Editing a nanobody against a YCII-related domain-containing protein

The target is a YCII-related domain-containing protein from Actinomycetota: MKYAMLIYGDDSQWVDLPGEEKVKLRAEEMPRWVALFEELQKADPDVSGHELDGRTTAKVVRVRDGERIVTDGPFAETKEVVGGVFLADLPDLDEAIRLASQIPVAEMGSIEIRPVVQ

The starting binder is a nanobody, numbered sequentially along its chain: QVQLQESGGGLVQAGSSLRLACAATGSDVSIMVIGWYRQAPGKQRGMVAIIMIDDGTKYADSVKGRFTISRDNAKNTVYLQMNSLKPEDTATYYCHALGFLEGSRPFFPSFYWGQGTQVTVSS

Folding the sequences together gives this model.
């Protein structure tokens, strides 16, 4: 079954770090991401995931009474915003939860798992 | 954004050598983990070799001592040197990149596949 995984985090703890510190933190996490990717591609060989740009690049579009309304920022006013997205074909929800638990951001942010209607 | 183009595949005799190339555009290979994966018909895609950002390498047991992964930052290309090829090495070979890209948030690396290049080893 295909699942959407939405990776949420609070970028406020990141934005103020020196660039050198950001590079160090990313390098420390990369082996965990490599291990996770190995499991994902075994389940779904065509899996790909995408990092999303920061909350200030987000636009929300609505149409009301035939009128387009565009607002800045994410739909919900929260400390956590979506920062990554992927779709993966996984055996079941228990496996989706197990893999989501291995995402480094899950320790400080949130992973939303939604089955794709088939 | 990031695109990966594999080349160097072909039909060769057992015992021969081939060199695969994975050329990247849209980001530098120096800031990504690049890997080669392969898939034979009816089989699962599996890791062959990975080169880490610090040039650390990992290999599947079936290719250790025969295959070498390397990175050329000047050409923005990762190579897979395949020596002493065997019929069981026959597969489509895919390049994969994993990395945090320019202007990106700290929370999720992007990962990308190339389109694949065929390697066929006849006995």
């Amino acid at each position: 079954m295909k699942y959407a995984m939405l990776i949420y985090g609070d970028d406020s703890q990141w934005v103020d770090l020196p660039g050198e510190e950001k590079v160090k933190l990313r390098a420390e996490e990369m082996p965990r991401w490599v291990a996770l990717f190995e499991e994902l591609q075994k389940a779904d060989p065509d899996v790909s995931g995408h990092e999303l740009d920061g909350r200030t690049t987000a636009k929300v579009v609505r149409v009301r009474d035939g009128e387009r309304i565009v607002t800045d920022g994410p739909f919900a006013e929260t400390k956590e915003v979506v920062g990554g997205v992927f779709l993966a074909d996984l055996p079941d929800l228990d496996e989706a939860i197990r893999l989501a638990s291995q995402i480094p951001v899950a320790e400080m942010g949130s992973i939303e798992i939604r089955p794709v209607v088939q | 954004q990031v695109q990966l183009q594999e080349s160097g595949g072909g039909l060769v005799q057992a015992g021969s050598s081939l060199r695969l190339a994975c050329a990247a555009t849209g980001s530098d290979v120096s800031i990504m983990v690049i890997g080669w994966y392969r898939q034979a018909p009816g089989k699962q895609r599996g890791m062959v070799a990975i080169i880490m950002i610090d040039d650390g390498t990992k290999y599947a047991d079936s290719v250790k001592g025969r295959f070498t992964i390397s990175r050329d930052n000047a050409k923005n290309t990762v190579y897979l040197q395949m020596n002493s090829l065997k019929p069981e090495d026959t597969a489509t070979y895919y390049c994969h990149a994993l990395g945090f890209l320019e202007g990106s948030r700290p929370f999720f690396p992007s990962f990308y596949w190339g389109q694949g290049t065929q390697v066929t080893v006849s006995s």

Nothing here is measured; every structure and every effect on binding is a computed prediction.

What does S104K, in the binder's CDR3 loop, do to the starting design? It is predicted to leave binding about the same. Lysine gives up the serine's side-chain hydrogen bonds to target Arg26 and Glu51 but forms a salt bridge with target Asp53. One polar attachment seems to pay for another, and the starting design remains the parent, the best so far and the base for the next edit.

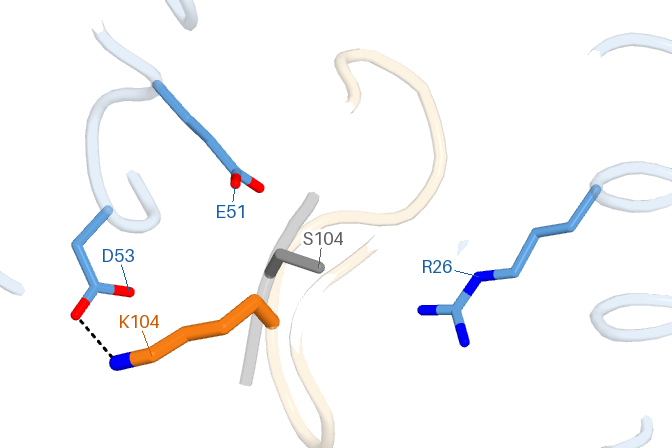
S104K beside target Arg26, Glu51 and Asp53, with the old side chain gray, the new one orange and target residues blue. Throughout, dashed lines are the polar contacts of just the one model drawn; the text counts only contacts that most of the models share.

How does S104Q fare at the same position? Predicted binding is essentially unchanged. The serine's bonds to target Arg26 and Glu51 disappear, leaving a backbone hydrogen bond to target Trp14. Those bonds therefore look dispensable, and the parent stays.

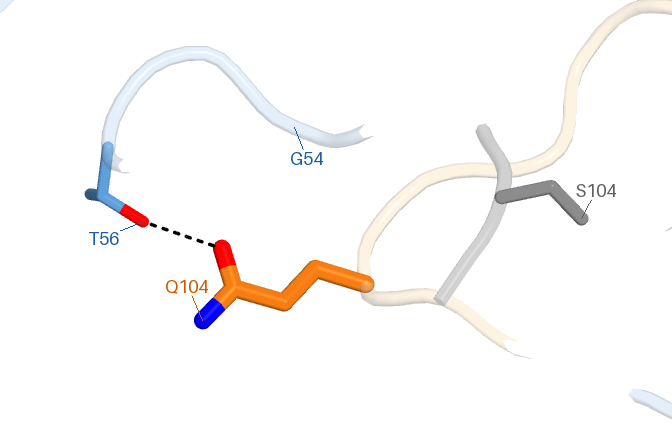
S104Q near target Gly54 and Thr56, with the old binder laid onto the new pose.

What happens when H96M and S110K are made together in CDR3? The candidate shows no clear predicted gain or loss. Methionine rests against target Phe37 as histidine does. Lys110 only grazes target Glu51, whose backbone the serine hydrogen-bonds, and binder Phe111 loses its backbone bond to target Gly49. New contacts elsewhere may compensate, but the two edits cannot be judged separately, and neither is kept.

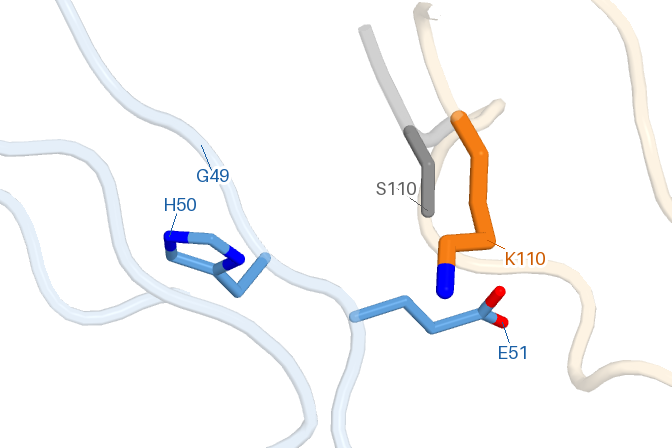
S110K with target Gly49, His50 and Glu51.

Does R105K, exchanging one positive CDR3 residue for another, matter? It makes little predicted difference. Lysine preserves the salt bridge to target Asp11, drops arginine's contacts with target Asp53 and Gly54, and adds a backbone bond to target Arg26. Arginine's broader tip seems to offer no special advantage, and the parent is retained.

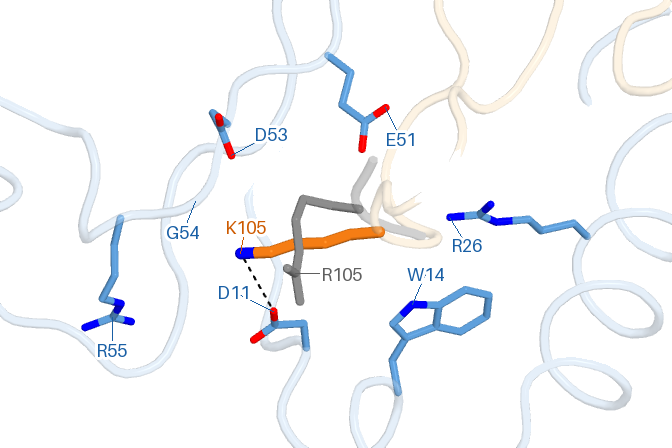
R105K among target Asp11, Arg26, Glu51, Asp53 and Gly54.

What follows from combining R105S and F108L in CDR3? The pair is predicted to improve binding. Ser105 forfeits the salt bridge to target Asp11 and instead hydrogen-bonds with target Arg26 and the backbone of target Leu52. Leu108 occupies the phenylalanine's largely hydrophobic site among target Ile7, Trp33, Gly84 and Phe86, and also reaches target Val85. Smaller side chains may let the loop settle more comfortably, though the credit cannot be divided between them. This candidate becomes the parent.

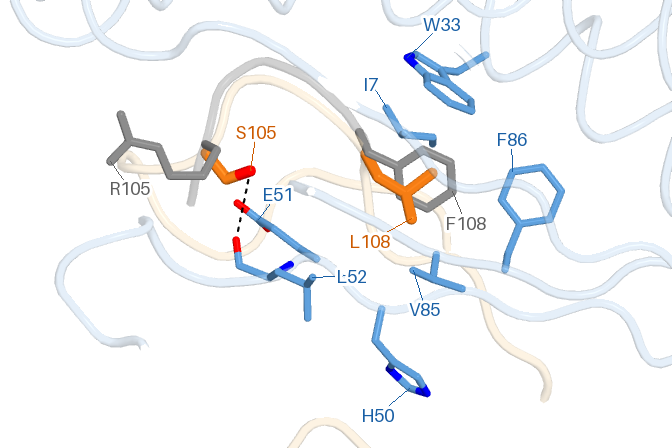
F108L and R105S with target Ile7, Trp33, Leu52, Val85 and Phe86.

How does S104K behave in this new parent? Predicted binding again holds level. Serine now hydrogen-bonds to target Asp53, and lysine turns that into a salt bridge. Charge pairs often give up much of their benefit in shedding water, which may be why nothing is gained. Serine stays.

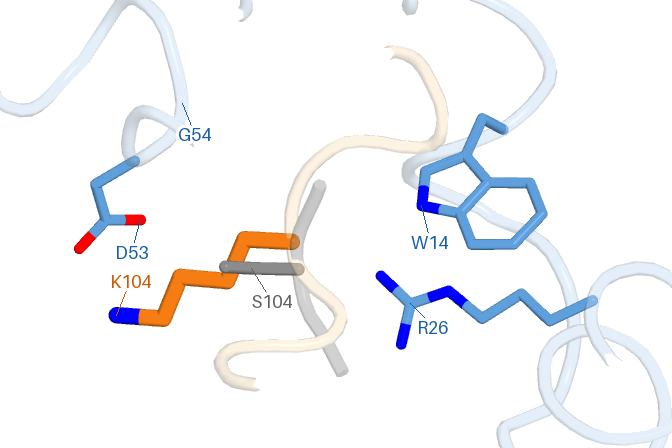
S104K with target Trp14, Arg26, Asp53 and Gly54.

What is the effect of P106T, which frees the CDR3 backbone from a proline ring? The predicted effect is negligible. Proline leans on target Trp14, whereas threonine only brushes it and target Arg26. Framework Arg45 also lets go of target Pro45. Neither contact appears decisive, and the edit is not adopted.

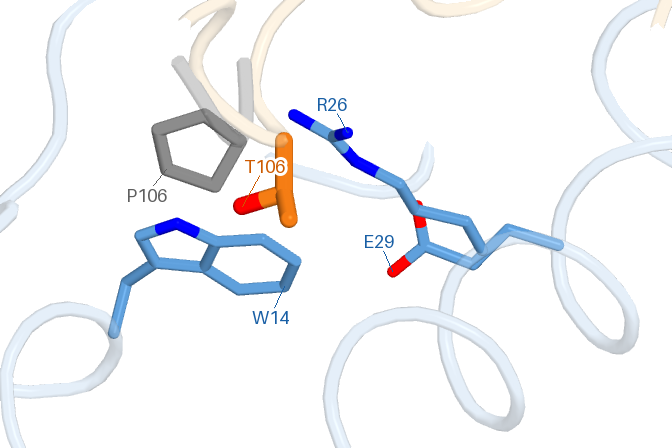
P106T near target Trp14, Arg26 and Glu29.

What does F111L do near the end of CDR3? It is predicted to impair binding. The phenylalanine spans target Phe37, Val47, Ser48, Gly49 and Phe86, and its backbone hydrogen-bonds to that of Gly49. Leucine keeps only the Phe37 contact, and framework Tyr37 loses its hold on target Phe37 and Glu38. The smaller side chain probably underfills the site, so the parent stands.

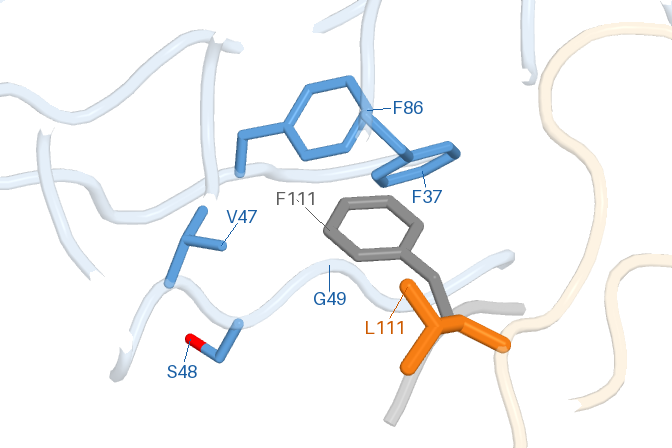
F111L against target Phe37, Val47, Ser48, Gly49 and Phe86.

What comes of adding a hydroxyl in CDR3 through F100Y? Predicted binding scarcely moves. The ring still lies against target Arg26 and Met30, while tyrosine adds contact with target Glu51 and a hydrogen bond to target Trp33. The site evidently has room for the hydroxyl without rewarding it, and phenylalanine is kept.

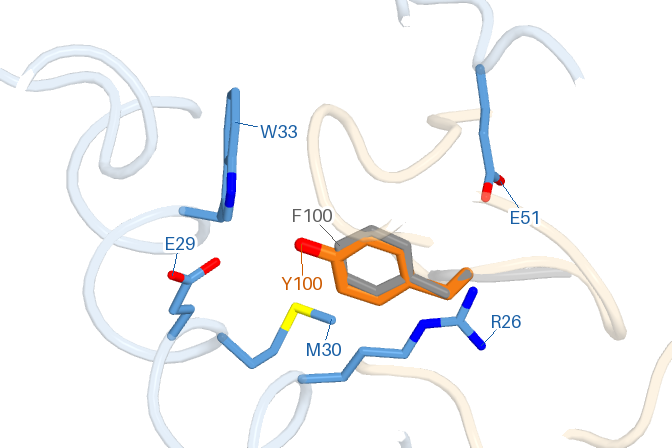
F100Y with target Arg26, Met30, Trp33 and Glu51.

How does the CDR3 edit L98N turn out? The result is a predicted loss. Leucine covers Met30, Trp33 and Val34 on a target helix, but asparagine touches only Met30. Binder Phe111 also slips away from target Val47 and Phe86. A polar amide is likely a poor cover for this greasy surface, and the edit is dropped.

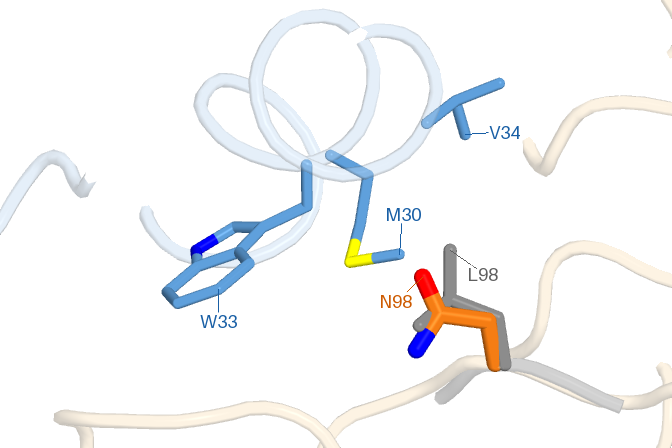
L98N beside target Met30, Trp33 and Val34.

What happens when G103E gives a CDR3 glycine an acidic side chain? This candidate is predicted to improve binding and becomes the parent. Glycine hardly meets target Trp14 and Arg26, while the glutamate residue makes a backbone hydrogen bond to Trp14. Binder Ser110 gains a hydrogen bond to target Glu51, and binder Glu102 comes against target Asp53. The negative charge may suit nearby target Lys22 and Arg26, but no salt bridge appears, so a better-positioned loop is just as plausible.

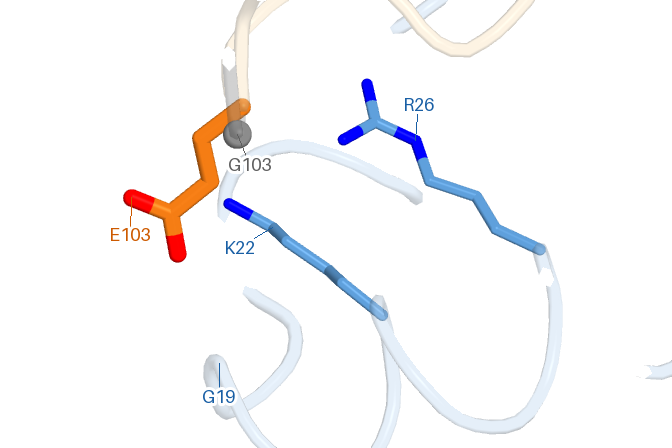
G103E near target Gly19, Lys22 and Arg26.

What does P106K do to this parent? It is predicted to be roughly neutral. Lysine keeps proline's contact with target Trp14 and adds a salt bridge to target Asp11 and a backbone bond to target Glu51. Meanwhile, binder Leu101 and Glu102 lose their backbone bonds to Glu51. The loop seems merely to redistribute its attachments, and proline remains.

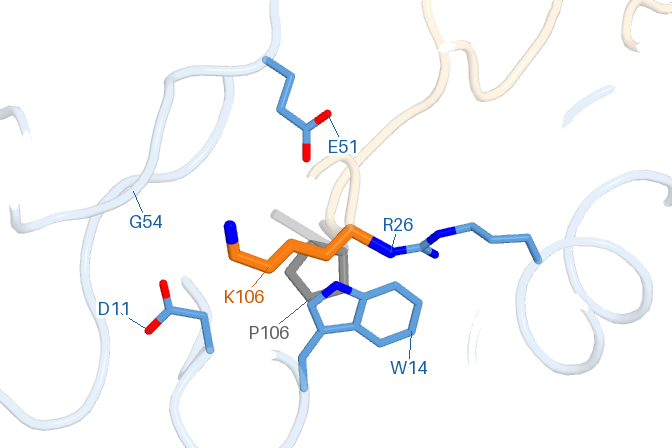
P106K with target Asp11, Trp14, Arg26 and Glu51.

How does isoleucine fare in F111I? It brings a predicted loss and is set aside. It holds target Phe37 and Phe86 and preserves the backbone bond to target Gly49, but no longer covers the target strand around Val47 and Ser48. Framework Tyr37 also separates from target Glu38. As with leucine, a branched hydrophobe seems unable to match the ring's reach.

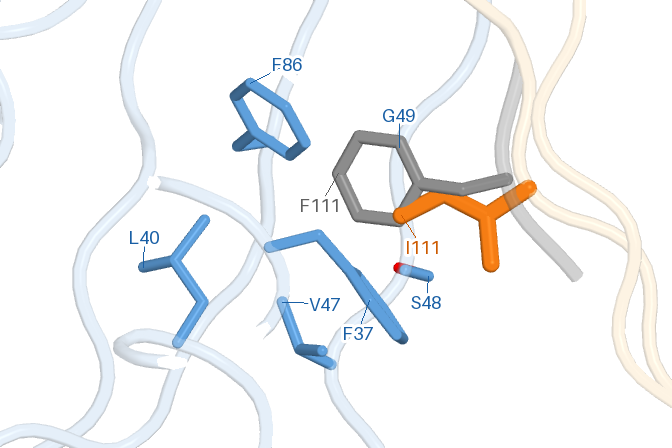
F111I with target Phe37, Val47, Ser48, Gly49 and Phe86.

What results from E102S together with S105R, which restores the starting arginine? Together they are predicted to impair binding. Ser102 removes a negative charge from beside target Asp53 but loses the backbone bond to target Glu51. Arg105 lacks the serine's hydrogen bonds to the backbone of target Leu52 and Gly83, and does not recover its salt bridge to target Asp11. Either edit could be responsible, and neither goes forward.

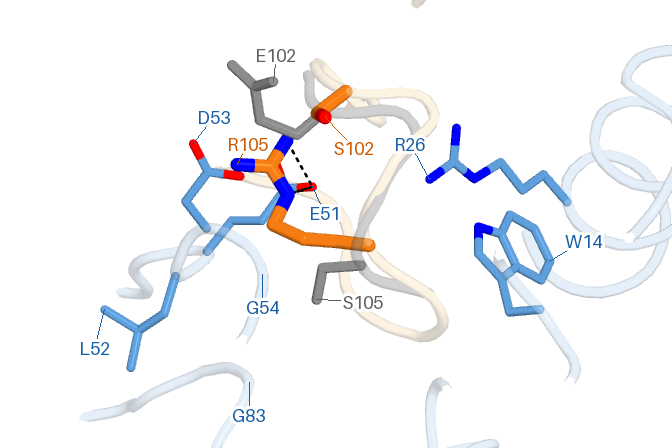
S105R and E102S with target Arg26, Glu51, Leu52, Asp53 and Gly83.

What about a flexible side chain, as in F111M? Methionine is predicted to impair binding too. The backbone bond to target Gly49 survives, but the side chain rests only on target Phe37, and binder Ser110 loses its bond to target Glu51. Every replacement tried here forfeits contact with target Val47 and Ser48, suggesting that the broad aromatic face matters. The parent keeps Phe111.

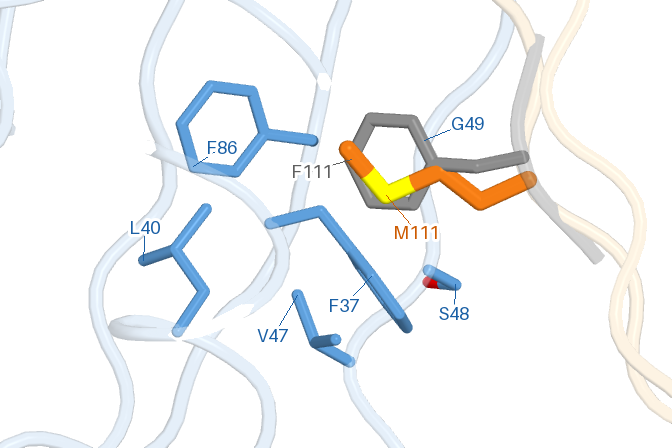
F111M with target Phe37, Val47, Ser48, Gly49 and Phe86.

What does F100L do in CDR3? It causes a large predicted loss. Leucine still touches target Arg26 and Met30 and picks up target Ala27, but misses target Trp33 and Glu51, which phenylalanine reaches in this parent. Binder Leu101 loses its backbone bond to Glu51, and binder Glu102 loses those to Arg26 and Glu51. Since tyrosine is tolerated, an aromatic ring probably braces this stretch of the loop. The edit is discarded.

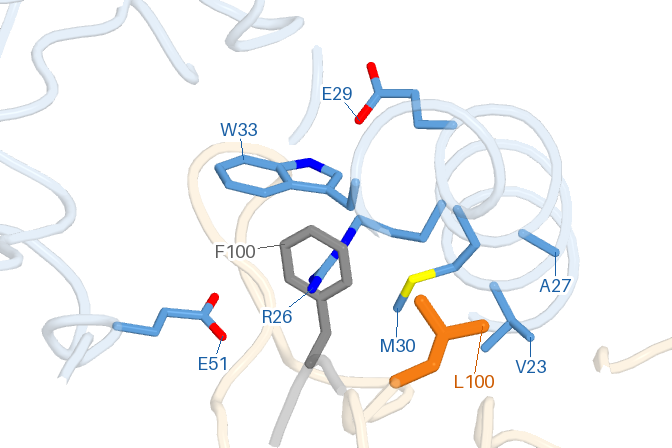
F100L among target Arg26, Ala27, Met30, Trp33 and Glu51.

What happens when E102G removes a CDR3 side chain altogether? The outcome is a predicted gain, and the candidate becomes the parent. Glycine keeps the backbone bonds to target Arg26 and Glu51 while taking a negative charge away from target Asp53. Relief of that repulsion may outweigh the hydrogen bonds that binder Ser104 and Ser105 lose to the target backbone. Serine also removes the charge, yet it is tested only alongside S105R and loses the Glu51 bond, so glycine's backbone freedom may contribute as well.

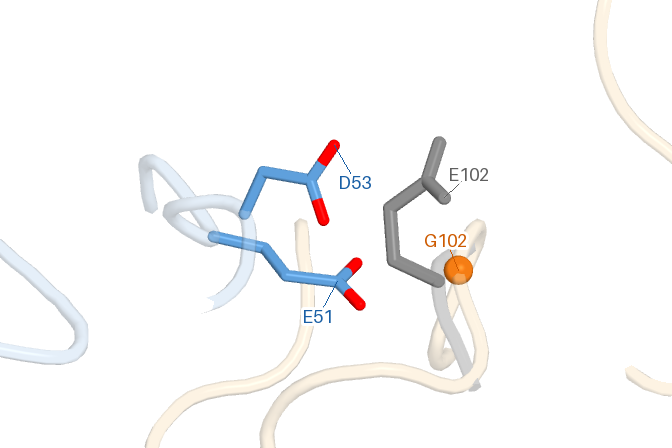
E102G beside target Glu51 and Asp53.

How does the charged side chain of F100E fare? It is predicted to impair binding severely. Glutamate only skims target Arg26 and Glu51 and abandons target Met30, with no salt bridge to the arginine. Binder Leu101 and Ser110 lose their bonds to Glu51, and binder Gly102 loses its bond to Arg26. As with leucine, removing the ring appears to unsettle the loop, and the parent is kept.

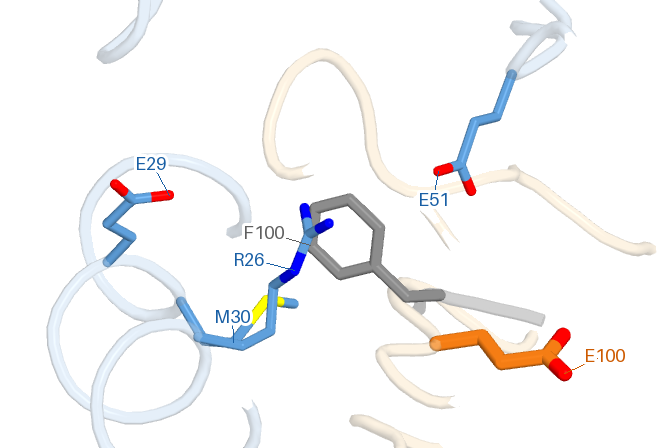
F100E with target Arg26, Glu29, Met30 and Glu51.

The best design overall carries E102G, G103E, R105S and F108L, and shows a large predicted gain over the start with a confidently modelled interface: QVQLQESGGGLVQAGSSLRLACAATGSDVSIMVIGWYRQAPGKQRGMVAIIMIDDGTKYADSVKGRFTISRDNAKNTVYLQMNSLKPEDTATYYCHALGFLGESSPFLPSFYWGQGTQVTVSS

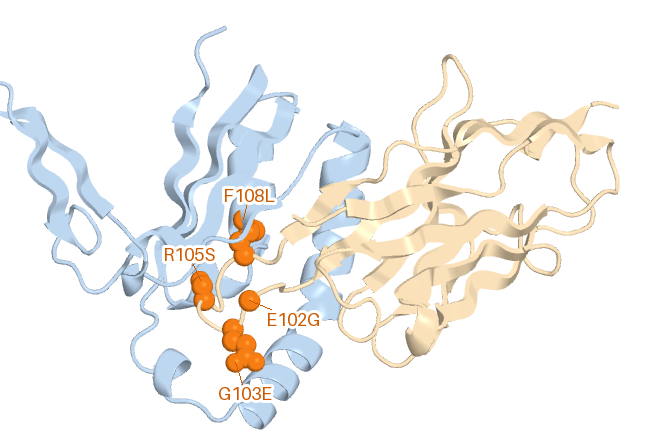
The final complex, with the target pale blue, the binder pale orange and the side chains that differ from the start as orange spheres.

For this target, the predictions favor a CDR3 anchored by hydrophobic side chains. Binder position 100 wants an aromatic ring, phenylalanine or tyrosine, against target Arg26 and Met30. Position 111 wants phenylalanine spanning target Phe37, Phe86 and the strand from Val47 to Gly49. Leucine suits position 98, over target Met30, Trp33 and Val34, and fits position 108, among target Ile7, Trp33 and Phe86. Binder Phe107 and framework Tyr37 and Trp113 extend the interface, although their importance is untested.

Between the anchors, the predictions favor glycine at binder position 102, glutamate at 103, and serine at 105 in combination with Leu108, an arrangement in which the loop's backbone hydrogen-bonds to target Trp14, Lys22, Arg26 and Glu51. Positions 104 and 106 tolerate the substitutions tried, but salt bridges from them bring no predicted gain. The things to avoid are non-aromatic side chains at 100 or 111, a polar residue at 98, and an acidic side chain at 102 next to target Asp53.